# Reading an antibody interface on a glutaredoxin domain

The starting design is an antibody Fv set against a glutaredoxin domain-containing protein from Oceanospirillaceae. Structures and outcomes here are computed predictions and may not reflect real binding.

Target: MTQYVLNRLIKVVAMMSVLFSVHGMAQEPLQAKTVQVESEVILFSAEWCGYCKKAKQFLNENDIKFTELDLDKSDDNIDRFEAAGGEGIPYLVVGEQKLAGFDKKDYVKVFRL

Starting design: VH: EVQLLESGGGLVQPGGSLRLSCAASGFTIENAYMAWVRQAPGKGLEWVSRIIGERGNTHYADSVKGRFTISRDNSKNTLYLQMNSLRAEDTAVYYCAGAEFPDGDTPVVMFYKGFQHWGQGTLVTVSS VL: DIQMTQSPSSLSASVGDRVTITCRASQSISTFLAWYQQKPGKAPKLLIYKASTLHTGVPSRFSGSGSGTEFSLTISGLQPDDFATYYCQQISLKISTFGQGTKVEIK

Here is the predicted structure of the unmutated complex.
Amino acid sequence: MTQYVLNRLIKVVAMMSVLFSVHGMAQEPLQAKTVQVESEVILFSAEWCGYCKKAKQFLNENDIKFTELDLDKSDDNIDRFEAAGGEGIPYLVVGEQKLAGFDKKDYVKVFRL
Amino acid sequence: EVQLLESGGGLVQPGGSLRLSCAASGFTIENAYMAWVRQAPGKGLEWVSRIIGERGNTHYADSVKGRFTISRDNSKNTLYLQMNSLRAEDTAVYYCAGAEFPDGDTPVVMFYKGFQHWGQGTLVTVSS
Amino acid sequence: DIQMTQSPSSLSASVGDRVTITCRASQSISTFLAWYQQKPGKAPKLLIYKASTLHTGVPSRFSGSGSGTEFSLTISGLQPDDFATYYCQQISLKISTFGQGTKVEIK
């Protein structure tokens, strides 16, 4: 129950952050690496998933903080995955933006790298 | 060719125990949604339990929770169902069923494909 | 748990008929629904998943539709091999549930 309230807050914060951050910070590359991600970043994954490892590597190399929700660790993570519209992994949620699978170009666009 | 082969069914008294096995060939059960599905005589299909993922995360129907334990031996590619405290209403044909996941080297691993693989079933009769 | 209710429980039909079986979920399941065919003494066979995607090797006379809470399986031009019991299934990574079945009998 409390997870649905948190998800609503994450969506609101992500929407406002994306709109304001994009206009203010596009010209400062070093600040862009640490500041341009103002929304909560959630990655749904499993340890056996090779492209989940690649997604995590991308996030780490770009100093993007994220919450990993491993589907094998708890049924609650499965509930959150399905509630977020997940059908496969890796599944990235950044505010209102949702990416199925790992594609480097798509991640670059989402994070404005 | 994919094959699932159940064994271990039989006649058992109420309160007794039984262990079912499901030997798999043609795919690897470690990276699959593996399940037991039962069918009482003349009745429909009932999902019983599943095990998924490398860690072997499990879940059970309320009707069997606390009495049944799903497990697997990945080195033998075999699924198990330990059934304890058996009741007359557990009488059924027990099917082993599987939904394969793609190899972890695909850009996205898609779920929700239904059970592509079924065994022939093994009969469990709980009667005094 | 999500309850799946099929209708009708049984029907009689002739070769060549179009038959439609419906499945209702107690709450929205998006498109996460599969259809199975089962003949007496045999294991079920997967026909359709994700509500409308035909499983490999299934004849094109089978089709599925629906989303949310209402789903249907249609057999266009019923064949002798199609007399069987059909089950819908709500697909989940956790608990999954089946409908009670629909028996299709020869008239």

Numbering runs sequentially along each chain. The heavy-chain CDR-H3 loop lies across target Trp48, Tyr51 and Phe81, making backbone hydrogen bonds to target Glu87, Ile89 and Phe102. CDR-H2 sits near target Asp72 and Asp75, while the light chain meets target Glu87 and the helix carrying Ile78 to Glu82.

## 1. Heavy-chain N57D and M110I

Asn57 hydrogen-bonds to the target's Asp72 backbone, and Met110 packs against target Glu87. Are these mutations predicted to help binding, hinder it, or neither?

Result: They hinder it. Both new residues only graze the target, and heavy-chain Arg50 loses its salt bridge to target Asp75. Aspartate may be unwelcome on this acidic surface, though neither mutation is tested alone.

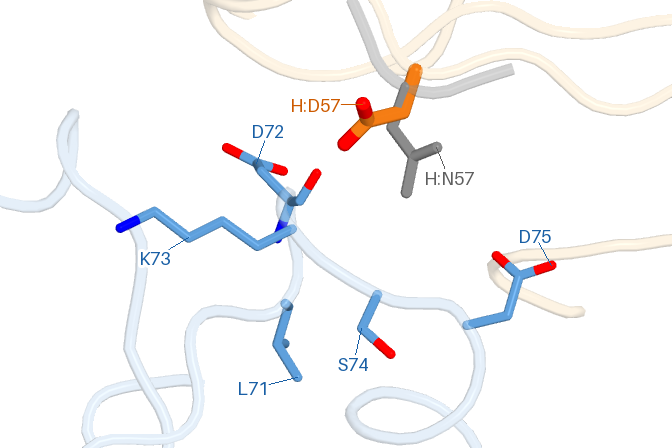
Heavy-chain N57D near target Asp72 and Asp75, with the old side chain gray, the new one orange and target residues blue. In every panel, a dashed line is a polar contact in that particular model; the text follows the consensus of the predictions, so the two can differ.

## 2. Heavy-chain V109I

Val109 rests on target Trp48 and pairs backbones with target Ile89. Would this variant be expected to bind better than the running best?

Result: Probably not; they would be about even. Isoleucine keeps both contacts and reaches target Cys49, suggesting room for an extra carbon but little reward. Valine stays.

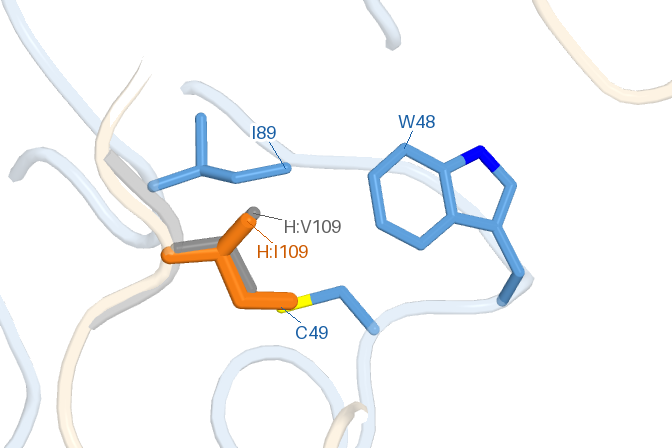
Heavy-chain V109I with target Trp48, Cys49 and Ile89.

## 3. Light-chain K50S

Lys50 forms a salt bridge with target Glu87. What is the expected effect on binding?

Result: It is likely impaired. Serine makes no lasting contact, probably depriving that glutamate of a useful polar partner.

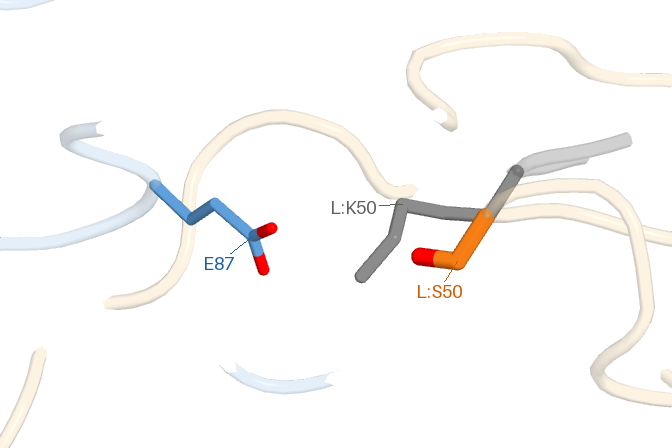
Light-chain K50S with target Glu87.

## 4. Heavy-chain F111Y and Y112V

Phe111 nestles among target Trp48, Leu71, Phe81, Gly88 and Ile89 and bonds to the Glu87 backbone. Tyr112 contacts target Phe81, Glu82 and Glu87, hydrogen-bonding to Glu82. How should this variant rank in predicted binding?

Result: Far below the running best. Tyr111 retains only target Leu71, and Val112 has no stable contact. A hydroxyl may suit the greasy pocket poorly, and valine may be too short; either could be responsible.

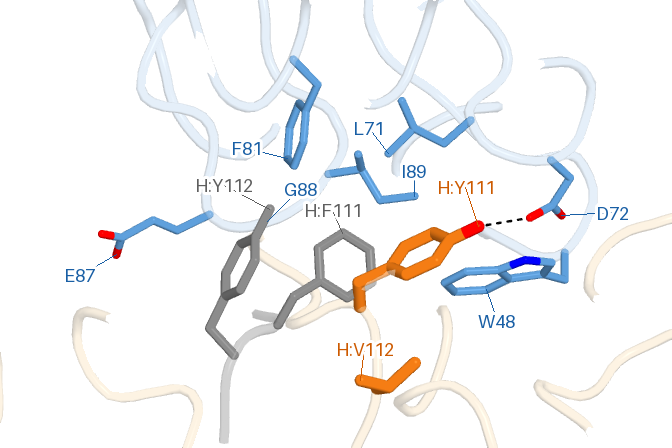
Heavy-chain F111Y and Y112V with target Trp48, Leu71, Phe81 and Glu87.

## 5. Heavy-chain R50N and P107I

Arg50 pairs with target Asp75. Pro107 leans on target Tyr51 and bonds to the Phe102 backbone. Is the change predicted to favor binding?

Result: No, it is strongly unfavorable. Asn50 loses contact, and Ile107 merely brushes the target, without the backbone bond. Proline may hold the loop in shape, but the lost charge could also matter.

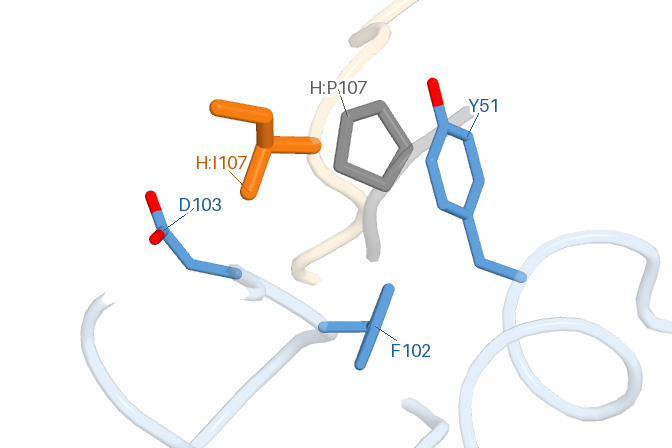
Heavy-chain P107I with target Tyr51, Phe102 and Asp103.

## 6. Heavy-chain F111L

Phe111 fills the target pocket around Trp48 and Phe81. Is leucine a predicted help to binding, a hindrance, or neither?

Result: A help, and this variant becomes the running best. Leucine keeps target Trp48, Phe81 and the Glu87 backbone bond. It touches fewer residues, and heavy-chain Arg50, Asn57 and Gly104 each lose a polar contact, so contacts do not explain the gain. Perhaps leucine fits with less strain.

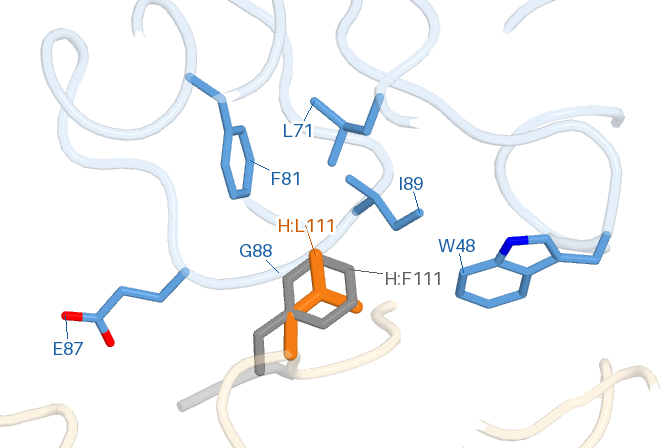
Heavy-chain F111L with target Trp48, Leu71, Phe81 and Ile89.

## 7. Heavy-chain L111E

Leu111 sits against target Trp48 and Phe81 and bonds to the Glu87 backbone. Would glutamate be expected to beat it at binding?

Result: Probably not; it would fall far short. Glu111 only skims target Glu87, and contacts gained elsewhere do not compensate. A negative charge presumably suits neither the hydrophobic pocket nor its acidic rim.

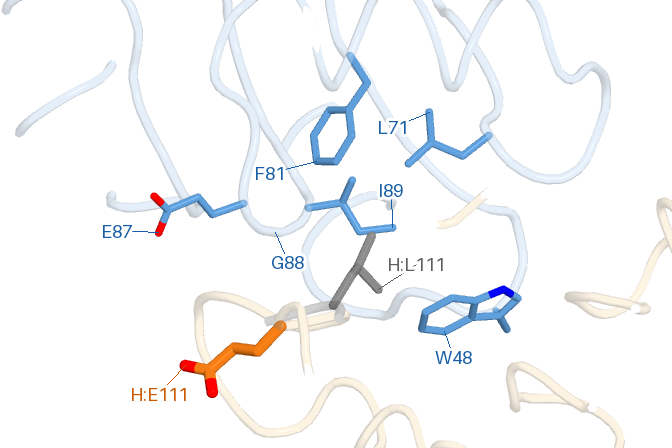
Heavy-chain L111E with target Trp48, Phe81 and Glu87.

## 8. Heavy-chain E30I and L111A

Glu30, in CDR-H1, grazes target Trp48, while Leu111 lies against Trp48 and Phe81. What binding outcome is expected?

Result: Likely much impaired. Ile30 makes no firm contact. Ala111 keeps the backbone bond but loses the packing, so an underfilled pocket is plausible, although the mutations are not separated.

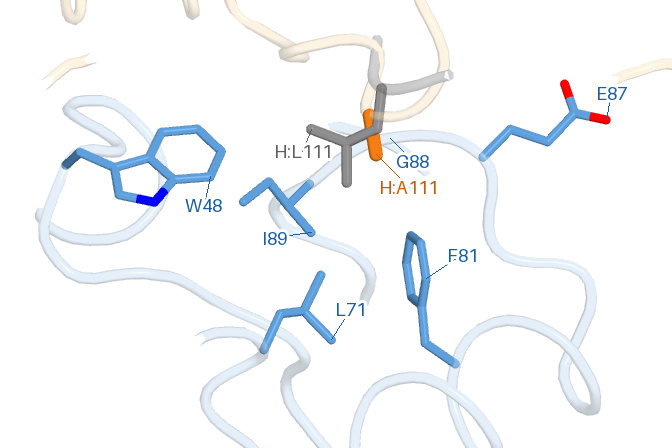
Heavy-chain L111A with target Trp48, Phe81 and Glu87.

## 9. Heavy-chain G104N and L111M

Gly104 lightly touches target Tyr51, and Leu111 occupies the pocket. Where should this variant rank in modelled binding?

Result: Far below the running best. Asn104 meets target Gly50, and Met111 adds target Glu87 and Ile89 to leucine's packing. These extra contacts leave the drop unexplained; the loop may need glycine's backbone freedom, or methionine may be too flexible.

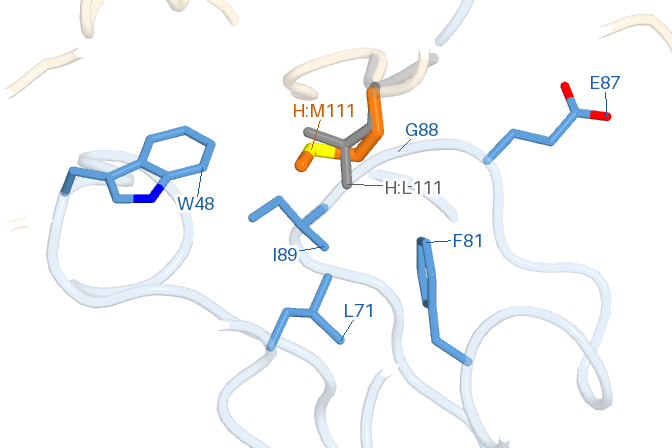
Heavy-chain L111M with target Trp48, Phe81, Glu87 and Ile89.

## 10. Light-chain F32Y and K50H

Phe32 lies against target Glu87, and Lys50 pairs with its charge. Is this change expected to favor binding?

Result: No, it is unfavorable. Tyr32 adds contact with target Glu82 and a hydrogen bond to the Gly86 backbone, but His50 loses touch. As with K50S, the missing partner for target Glu87 may be the cost.

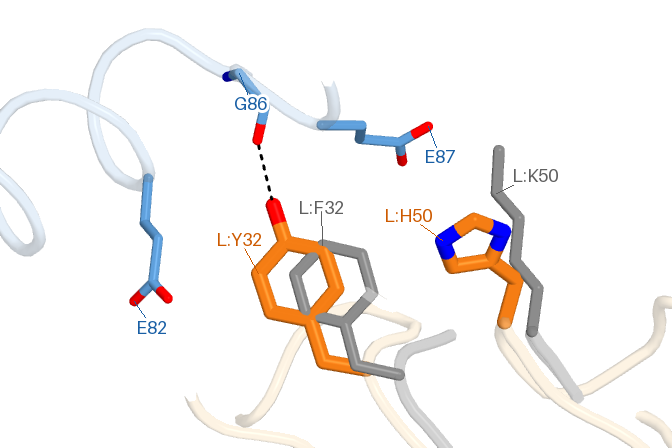
Light-chain F32Y and K50H with target Glu82, Gly86 and Glu87.

## 11. Heavy-chain Y112I

Tyr112 spans target Phe81, Glu82 and Glu87, with a hydrogen bond to Glu82. Does isoleucine help predicted binding, hinder it, or neither?

Result: It hinders it greatly. Ile112 contacts only target Glu87, through packing and a backbone bond. Like valine, it apparently lacks the reach and hydroxyl to engage the target helix.

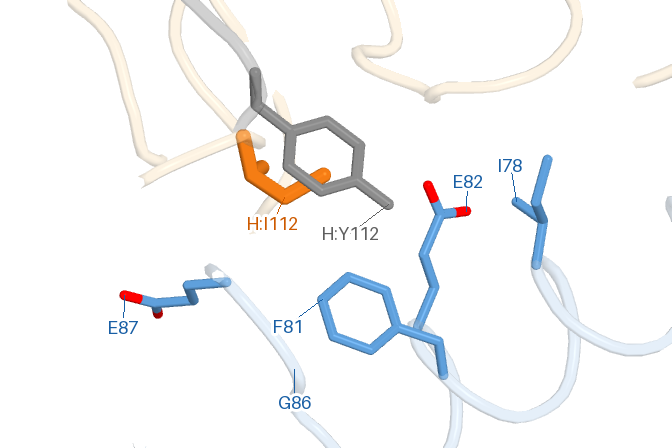
Heavy-chain Y112I with target Phe81, Glu82 and Glu87.

## 12. Heavy-chain R50L and R55E

Arg50 now just brushes target Ile78. Arg55 forms a salt bridge with target Glu47 but lies near the like-charged Lys73. Would this variant be predicted to outbind the running best?

Result: Probably not; it would fall short. Neither replacement holds a contact. Removing two positive charges and adding a negative one probably suits this largely acidic face poorly.

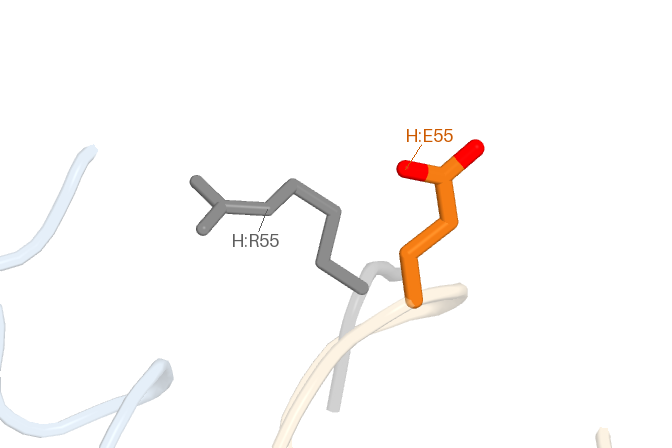
Heavy-chain R55E, with the old binder laid onto the new pose and no target residue close enough to draw.

## 13. Heavy-chain G104L and P107M

Gly104 grazes target Tyr51, while Pro107 rests on it and bonds to the target's Phe102 backbone. How is binding expected to change?

Result: It is likely much impaired. Leu104 loses contact, yet Met107 keeps proline's contacts and adds packing on target Phe102 and Asp103. Loop shape may matter more than those contacts, though neither mutation is isolated.

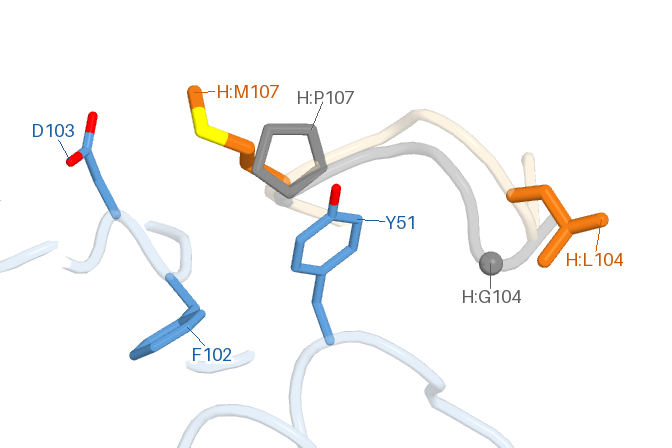
Heavy-chain P107M and G104L with target Tyr51, Phe102 and Asp103.

## 14. Heavy-chain L111I

Leu111 touches target Trp48 and Phe81 and bonds to the Glu87 backbone. How should its isomer rank in predicted binding?

Result: Far below the running best. Isoleucine keeps only target Phe81. Branching next to the backbone probably disturbs both the fit and the hydrogen bond, so hydrophobicity alone seems insufficient.

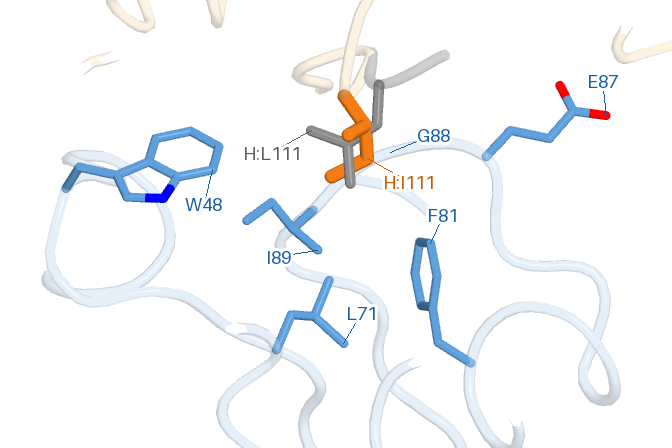
Heavy-chain L111I with target Trp48, Phe81 and Glu87.

## 15. Heavy-chain H59N

His59, in CDR-H2, both presses against and hydrogen-bonds to target Asp75. Is asparagine predicted to favor binding?

Result: No, it is unfavorable. The hydrogen bond survives but the packing goes, and heavy-chain Arg50 regaining its salt bridge does not make up for it. The ring's broader surface seems useful.

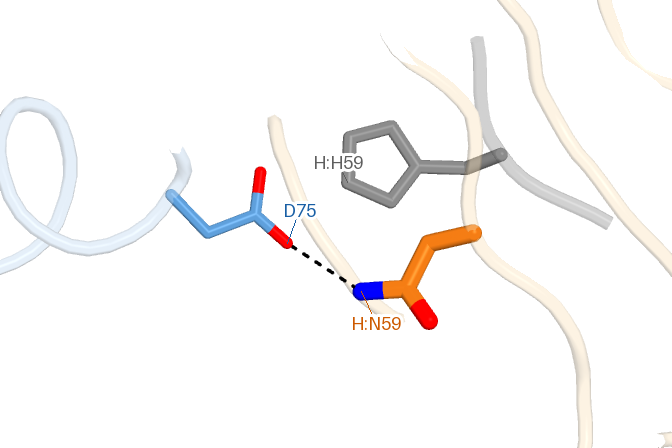
Heavy-chain H59N with target Asp75.

## 16. Heavy-chain M110Y and light-chain F32H

Met110 and Phe32 both lie against target Glu87. Are these mutations a predicted help to binding, a hindrance, or neither?

Result: A help, and both are carried forward. Tyr110 and His32 keep the packing, while His32 and light-chain Ser30 gain hydrogen bonds to target Glu87. Salt bridges from light-chain Lys50 and heavy-chain Arg55 disappear. The new bonds may satisfy Glu87 in lysine's place, but neither mutation can be credited alone.

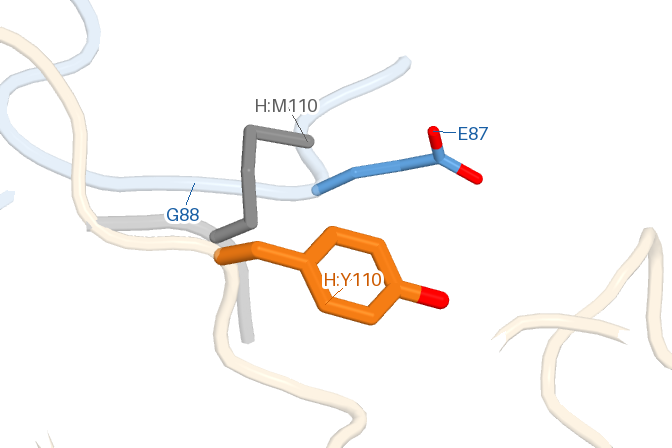
Heavy-chain M110Y with target Glu87 and Gly88.

## The overall best

The best design combines heavy-chain F111L and M110Y with light-chain F32H. It is predicted to bind far better than the start, with a confidently modelled interface.

Final design: VH: EVQLLESGGGLVQPGGSLRLSCAASGFTIENAYMAWVRQAPGKGLEWVSRIIGERGNTHYADSVKGRFTISRDNSKNTLYLQMNSLRAEDTAVYYCAGAEFPDGDTPVVYLYKGFQHWGQGTLVTVSS VL: DIQMTQSPSSLSASVGDRVTITCRASQSISTHLAWYQQKPGKAPKLLIYKASTLHTGVPSRFSGSGSGTEFSLTISGLQPDDFATYYCQQISLKISTFGQGTKVEIK

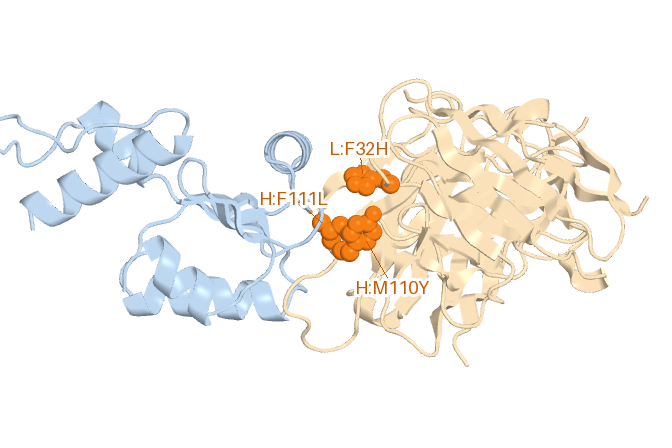
The whole final complex, with the target pale blue, the binder pale orange and side chains that differ from the start as orange spheres.

## What this target wants

The predictions favor a CDR-H3 that pairs backbones with target Glu87, Ile89 and Phe102 and places a well-shaped hydrophobe between target Trp48 and Phe81. At heavy-chain 111, leucine does best, ahead of phenylalanine. Heavy-chain 112 favors tyrosine, which reaches target Glu82, and heavy-chain 109 accepts valine or isoleucine.

The target's acidic residues appear to want packing combined with hydrogen-bond donors or positive charge: heavy-chain His59 at Asp75, and light-chain His32 and Ser30 at Glu87, alongside heavy-chain Tyr110.

The predictions argue against glutamate or isoleucine at heavy-chain 111, short aliphatic residues at 112, and removing light-chain Lys50 without another partner for target Glu87. They also discourage adding acidic residues to CDR-H2 or replacing heavy-chain Gly104 and Pro107, although that evidence comes only from paired mutations.